# Lecture Notes: Redesigning a Nanobody Interface on HigA

The target is HigA, a putative killer suppression protein from Porphyromonas.

Target sequence: MIIEFDNSTIRKTCSSVANAVKAHGKIRADKLFLRLAQIKAANTEDEFKYLPGRFHQLKGSRIGQWSCSLDGNWRLIFRVELRDDGSYAVIIEVIDYH

Starting nanobody, numbered straight along the chain: QVQLVESGGGLVQPGGSLRLSCAASGFTISKAVMGWYRQAPGKQRELVARFVFGEGAYYADSVKGRFTISGDNAKNTVYLQMNSLKPEDTAVYYCNAIRYGSRGTFDVYDYWGQGTQVTVSS

Every structure and every binding outcome in these notes is computed from a modelled interface, and none has been measured.

## 1. Ile98Leu

Here's my read on Ile98Leu: probably no real difference in affinity. Residue 98 sits in CDR3, where the parent isoleucine lies against the target's Ala37 and Ala41. The leucine in the mutant touches the same two residues. The likely reason is that the two side chains are equally greasy and nearly equal in size. The parent sequence stays as it was.

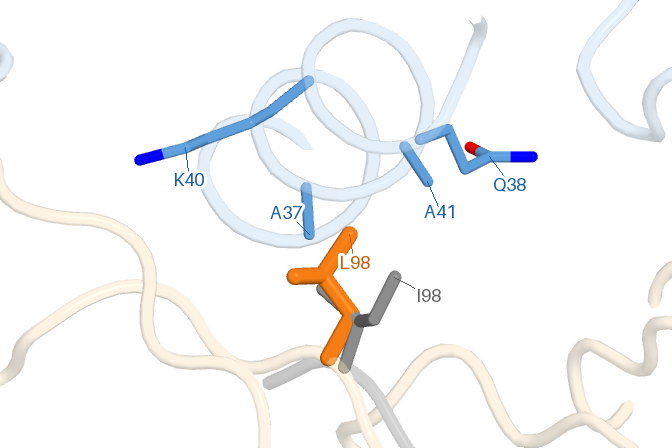
Ile98Leu in close-up, with the old side chain in gray, the new one in orange, and the target's Ala37, Gln38, Lys40 and Ala41 in blue. Throughout, dashed lines are the polar contacts of just the one model drawn; the discussion ignores those that don't recur across predictions.

## 2. Gly104Val

It is Gly104Val that is being evaluated, and the resulting binder is predicted to be as tight a binder of the target as the parent sequence. Gly104, in CDR3, has only a marginal contact with the target's Ser15, and the valine has no lasting contact at all. Presumably little changes because little was there to lose. The parent is kept.

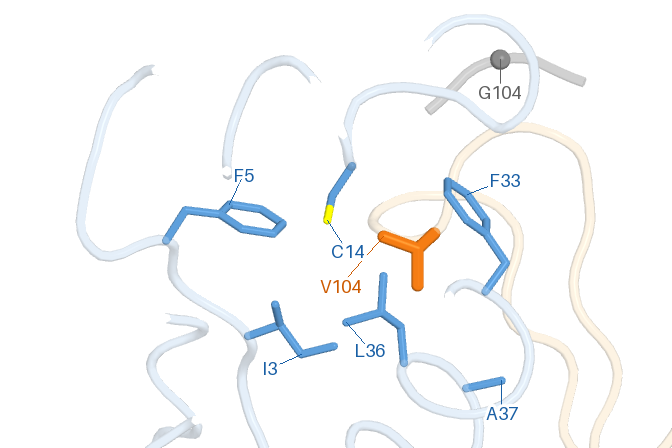
Gly104Val, with the old binder laid onto the new pose, near the target's Ile3, Phe5, Cys14, Phe33, Leu36 and Ala37.

## 3. Arg50Lys + Glu55Asn

Predicted engagement of the target by the Arg50Lys + Glu55Asn variant wanes. Both positions are in CDR2. In the parent, Arg50 forms a salt bridge with the target's Glu47, hydrogen-bonds to the backbone of Ala41 and rests against that residue. Glu55 forms salt bridges with the target's Lys31 and Arg35. In the mutant, neither new side chain is placed with confidence. Asparagine has no charge to offer the two basic residues, which may contribute, but the pair cannot show how the loss divides. The parent stands.

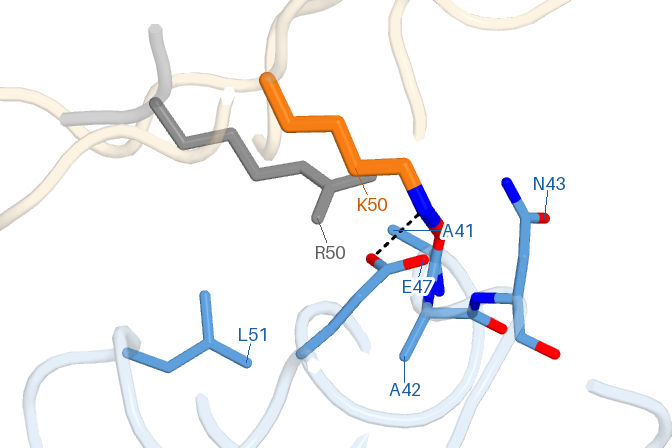
Arg50Lys beside the target's Ala41, Ala42, Asn43, Glu47 and Leu51.

## 4. Gly104Gln

Introducing Gly104Gln will, by prediction, leave binding to the target intact. The long polar glutamine has the same slight contact with the target's Ser15 that glycine had. This CDR3 position seems to lie at the edge of the interface, so the extra length probably finds nothing new to hold. The parent sequence does not change.

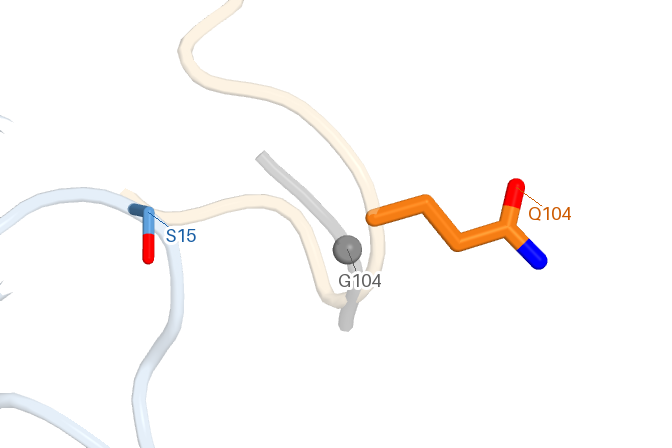
Gly104Gln beside the target's Ser15.

## 5. Arg50Lys + Tyr100Lys

Here's my read on Arg50Lys + Tyr100Lys: probably a loss in affinity. Arg50 again gives up its confident contacts with the target's Ala41 and Glu47. In CDR3, Tyr100 lies against the target's Phe33, and its lysine replacement has no reliable placement. Swapping an aromatic ring for a charged chain beside phenylalanine is a plausible cost, though the two replacements are not separated here. The parent is retained.

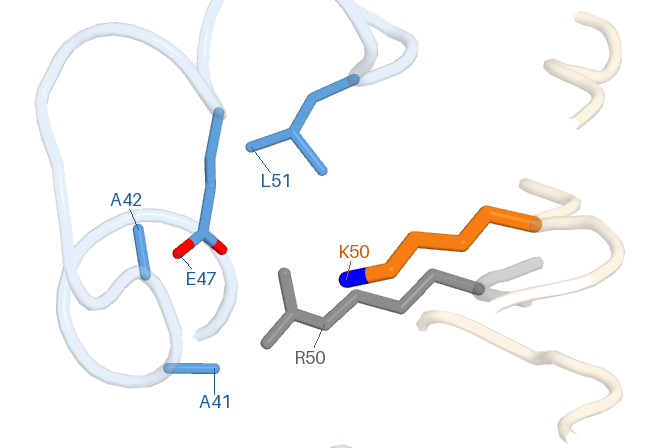
Arg50Lys beside the target's Ala41, Ala42, Glu47 and Leu51.

## 6. Tyr58Trp + Ser102Thr

It is Tyr58Trp + Ser102Thr that is being evaluated, and the resulting binder is predicted to bind as tightly as the parent sequence. Tyr58, in CDR2, lies against the target's Tyr50, and tryptophan does the same, perhaps because it is also a large aromatic. In CDR3, residue 102 loses a faint contact with the target's Val17. Neither replacement is carried forward.

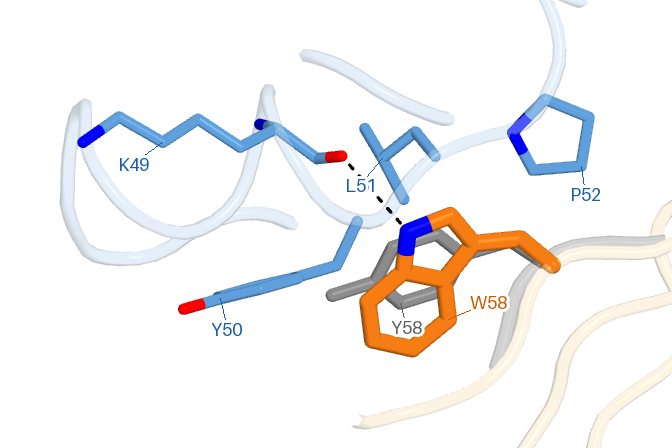
Tyr58Trp, with the old binder laid onto the new pose, near the target's Lys49, Tyr50, Leu51 and Pro52.

## 7. Gly101Ile + Phe106Trp

Predicted engagement of the target by the Gly101Ile + Phe106Trp variant persists unchanged. Both positions are in CDR3. Residue 101 has no steady target contact before or after. Phe106 touches the target's Ile3, Phe5 and Leu36; the tryptophan keeps Leu36 but exchanges the others for Cys14 and Phe33. Ser102 also gains contact with Val17. One greasy patch seems to have been traded for another. The parent remains in place.

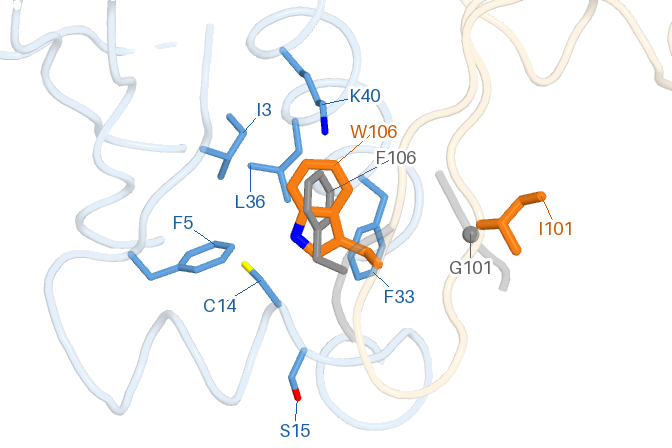
Gly101Ile and Phe106Trp near the target's Ile3, Phe5, Cys14, Ser15, Phe33, Leu36 and Lys40.

## 8. Glu55Asn

Introducing Glu55Asn will, by prediction, lower binding to the target. This is one half of the pair in section 3, now alone. The salt bridges from Glu55 to the target's Lys31 and Arg35 disappear, and the asparagine is not confidently placed. The loss of negative charge is the likely cause, and this replacement is evidently enough to weaken the predicted interface by itself. The parent keeps Glu55.

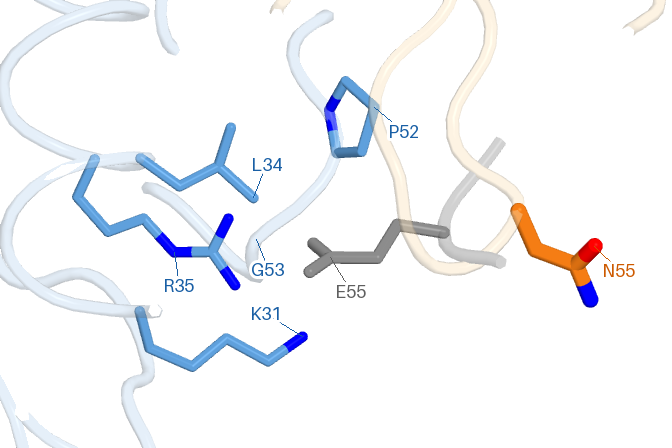
Glu55Asn, with the variant laid onto the earlier design's pose, near the target's Lys31, Leu34, Arg35, Pro52 and Gly53.

## 9. Tyr100Asp

Here's my read on Tyr100Asp: probably a loss in affinity. The parent tyrosine lies against the target's Phe33, while the aspartate has no dependable position. A small, charged side chain is a poor substitute for an aromatic ring next to phenylalanine, which probably explains the drop. Tyr100 stays in the parent.

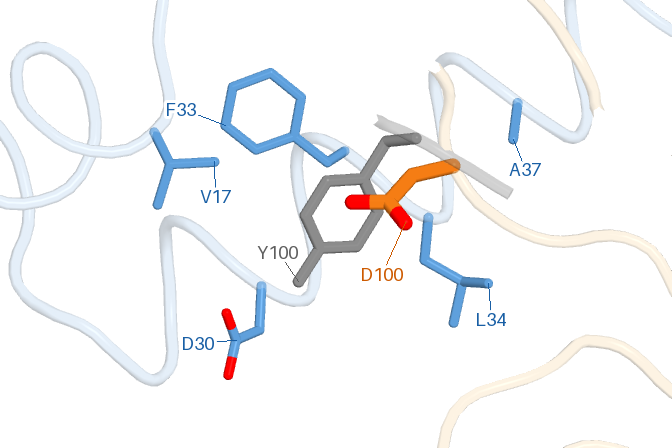
Tyr100Asp near the target's Val17, Asp30, Phe33, Leu34 and Ala37.

## 10. Lys31Arg + Gly104Pro

It is Lys31Arg + Gly104Pro that is being evaluated, and the resulting binder is predicted to be looser than the parent sequence. In CDR1, Lys31 forms a salt bridge with the target's Asp30 while sitting uncomfortably near the like-charged Lys26. Neither the arginine nor the proline is placed with confidence. Arginine keeps the positive charge, so charge alone does not explain the result; proline's rigidity may matter, but the pair leaves this open. The parent is unchanged.

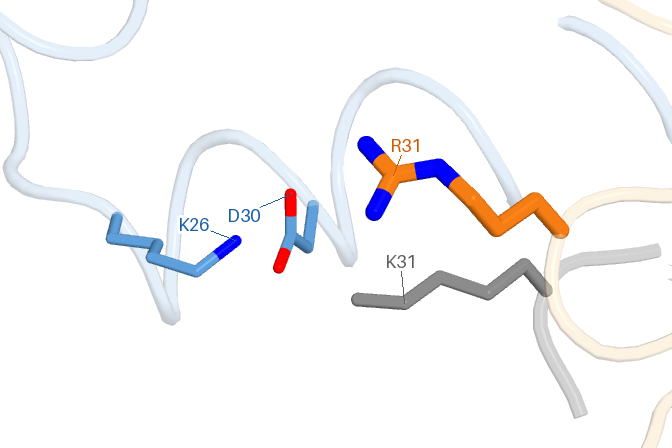
Lys31Arg beside the target's Lys26 and Asp30.

## 11. Tyr58Phe + Val108Leu

Predicted engagement of the target by the Tyr58Phe + Val108Leu variant intensifies. In CDR2, Phe58 keeps the contact with the target's Tyr50. In CDR3, Val108 touches Ala37 and Lys40, and the longer leucine adds Leu36. Tyr100 also gains contact with Ser16. The larger greasy side chain at 108 may help, but the two replacements are not tested apart. Both are carried forward, so the parent sequence now has Phe58 and Leu108.

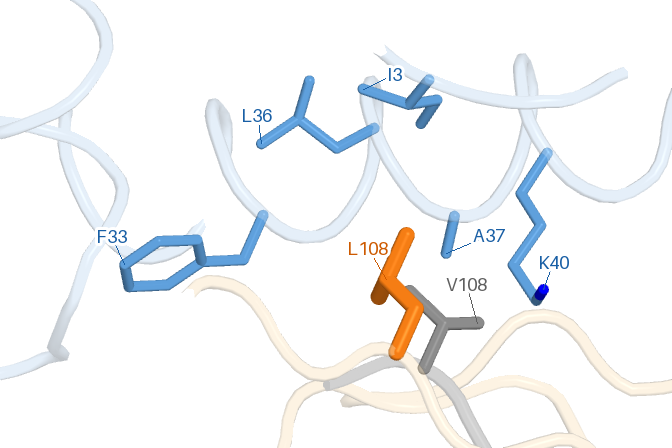
Val108Leu near the target's Ile3, Phe33, Leu36, Ala37 and Lys40.

## 12. Val33Ala

Introducing Val33Ala will, by prediction, lower binding to the target. Val33, in CDR1, rests against the target's Ala37 and Gln38, and the alanine still touches both. Tyr100 loses its contact with Ser16. The smaller side chain may fill the space less well, although the contacts at 33 do not show it. The parent keeps Val33.

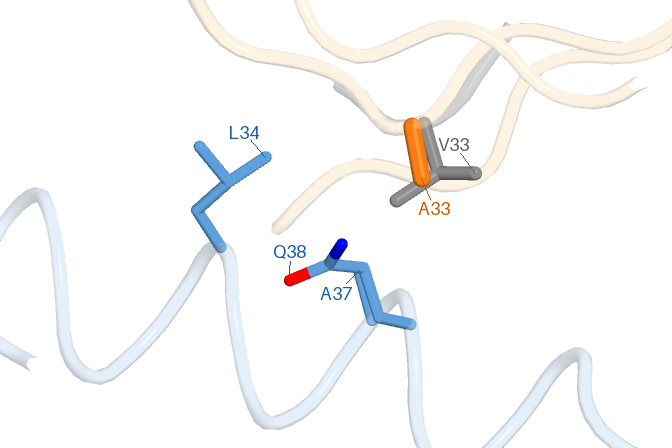
Val33Ala near the target's Leu34, Ala37 and Gln38.

## 13. Leu108Phe

Here's my read on Leu108Phe: probably a large gain in affinity. Phe108 keeps the target's Leu36 and Lys40, gives up Ala37 and reaches Ile3. Its neighbors rearrange: Tyr100 gains Cys14 and Leu36 but loses Ser16 and Val17, while Phe106 exchanges Phe5 for Ser16. A bulky aromatic probably suits this greasy patch. Phe108 joins Phe58 in the parent sequence.

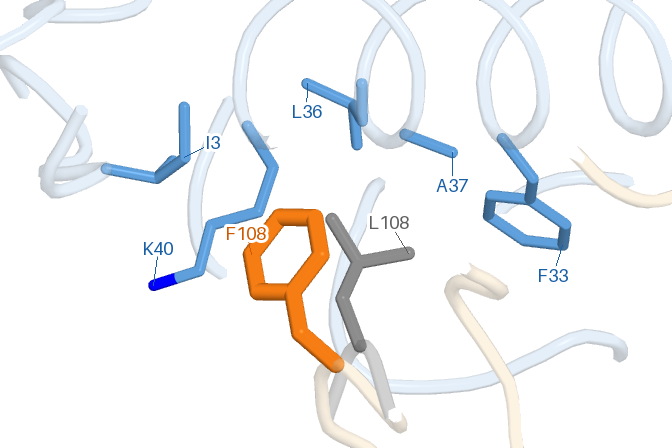
Leu108Phe near the target's Ile3, Phe33, Leu36, Ala37 and Lys40.

## 14. Phe58Ile + Phe108Met

It is Phe58Ile + Phe108Met that is being evaluated, and the resulting binder is predicted to be looser than the parent sequence. Ile58 keeps the target's Tyr50 and even adds Glu47 and Leu51. Met108 regains Ala37 but loses Ile3, and Tyr100 gives up Cys14 and Leu36 while gaining Ser16 and a hydrogen bond to the backbone of Ser15. Two aromatic rings are lost together, a likely but undivided cost. The parent keeps both phenylalanines.

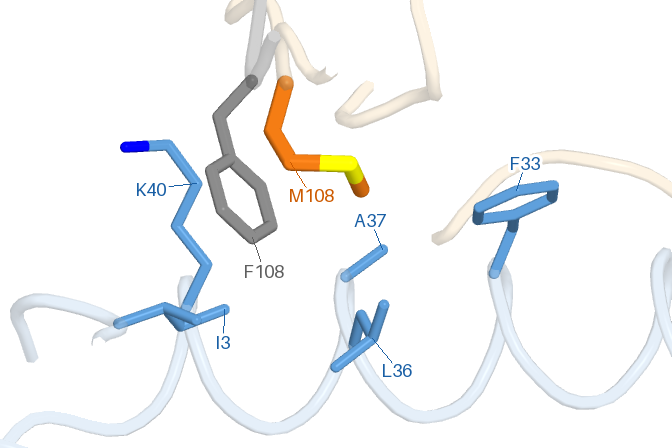
Phe108Met near the target's Ile3, Phe33, Leu36, Ala37 and Lys40.

## 15. Phe108Ile

Predicted engagement of the target by the Phe108Ile variant wanes sharply. Isoleucine touches the target's Leu36, Ala37 and Lys40 but not Ile3. Tyr100 loses Cys14, including a hydrogen bond to its backbone, and Val52 loses Gln38. New contacts from Tyr100 to Leu34 and Ala37 do not compensate. The smaller, non-aromatic side chain probably fails to support the parent's arrangement. Phe108 stays.

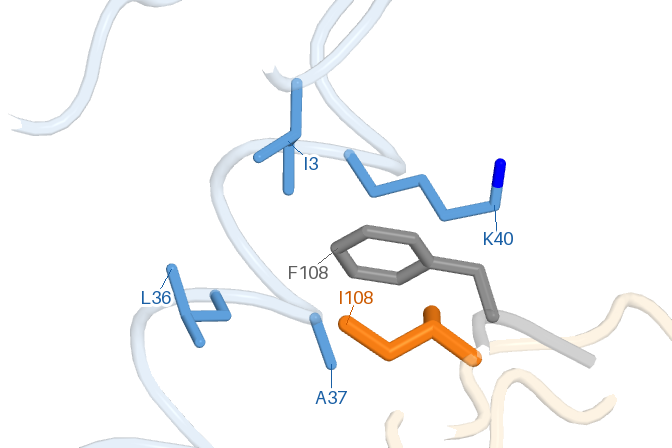
Phe108Ile near the target's Ile3, Leu36, Ala37 and Lys40.

## 16. Glu55Val

Introducing Glu55Val will, by prediction, lower binding to the target greatly. Glu55 pairs with the target's Lys31 and Arg35 and rests against Pro52. Valine keeps Pro52 and gains Leu34, but both salt bridges go. The whole pose shifts, and Val52 loses Gln38 and Pro52. As with asparagine, the missing negative charge is the likeliest cause. The parent retains Glu55.

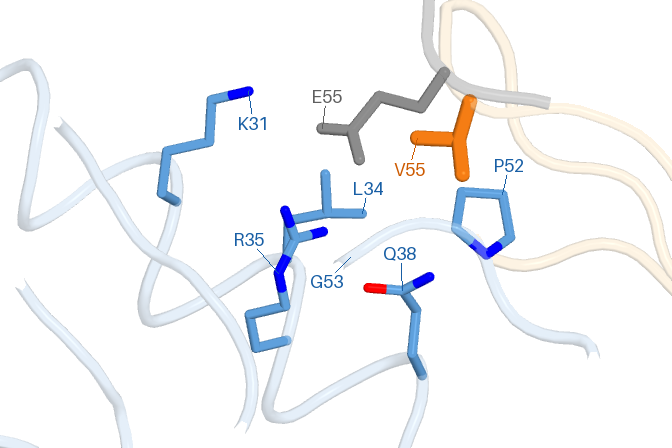
Glu55Val near the target's Lys31, Leu34, Arg35, Gln38, Pro52 and Gly53.

## 17. Val33Ala + Ile98Val

Here's my read on Val33Ala + Ile98Val: probably a gain in affinity. Ala33 keeps the target's Ala37 and Gln38, while Val98 keeps Ala37 and Ala41 and adds Lys40. Val33Ala looked unfavorable in section 12, but there residue 108 was leucine and residue 98 isoleucine. Two slightly smaller side chains may settle better together beside Phe108; the contacts do not prove it. Both replacements enter the parent sequence.

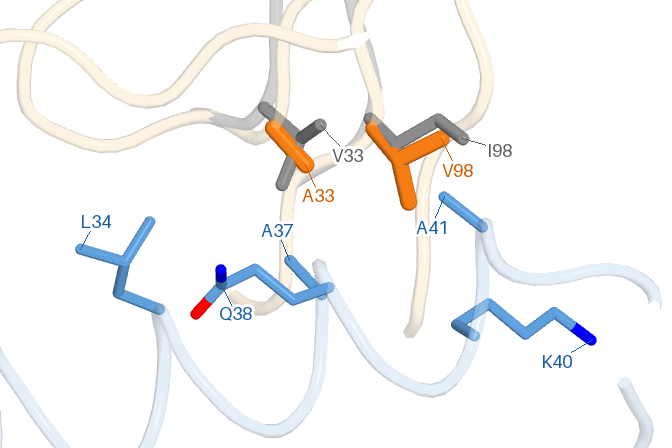
Val33Ala and Ile98Val near the target's Leu34, Ala37, Gln38, Lys40 and Ala41.

## The final design

This last mutant is the overall best, with a large predicted gain over the starting nanobody. It carries Val33Ala, Tyr58Phe, Ile98Val and Val108Phe.

Final sequence: QVQLVESGGGLVQPGGSLRLSCAASGFTISKAAMGWYRQAPGKQRELVARFVFGEGAFYADSVKGRFTISGDNAKNTVYLQMNSLKPEDTAVYYCNAVRYGSRGTFDFYDYWGQGTQVTVSS

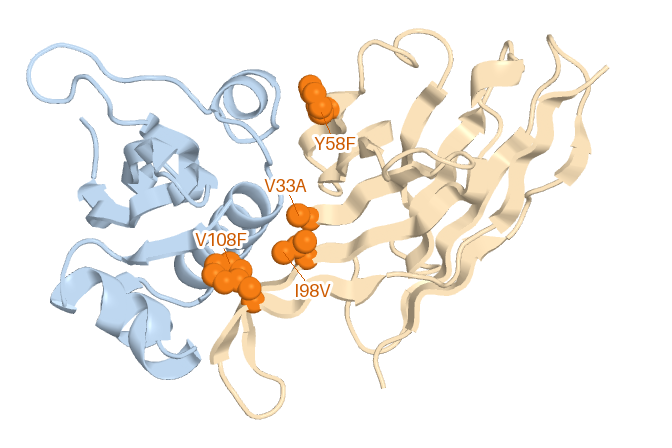
The whole final complex, with the target in pale blue, the binder in pale orange, and the side chains that differ from the start as orange spheres.

## What this target wants from a binder

The predictions favor a greasy, aromatic CDR3 flanked by well-placed charge in CDR2. Position 108 is the clearest case: phenylalanine, which reaches the target's Ile3, is preferred to leucine and strongly preferred to isoleucine. Position 100 favors tyrosine beside Phe33; aspartate weakens predicted binding, and lysine did so alongside another change. Position 106 accepts phenylalanine or tryptophan.

Position 55 needs a negative charge facing the target's Lys31 and Arg35, since both asparagine and valine cost affinity in the model. Arg50 is worth keeping for Glu47 and Ala41, although lysine there was only tried alongside other changes. At 58 an aromatic side chain looks safest, again with that doubt.

Small greasy residues suit 33 and 98, but their value depends on their neighbors: alanine at 33 is predicted to hurt in one background and to belong to a favorable pair in another. Position 104 tolerates valine and glutamine but offers little to gain.

What to avoid, then, is removing the charge at 55, putting a charge at 100, or trading the ring at 108 for a smaller side chain.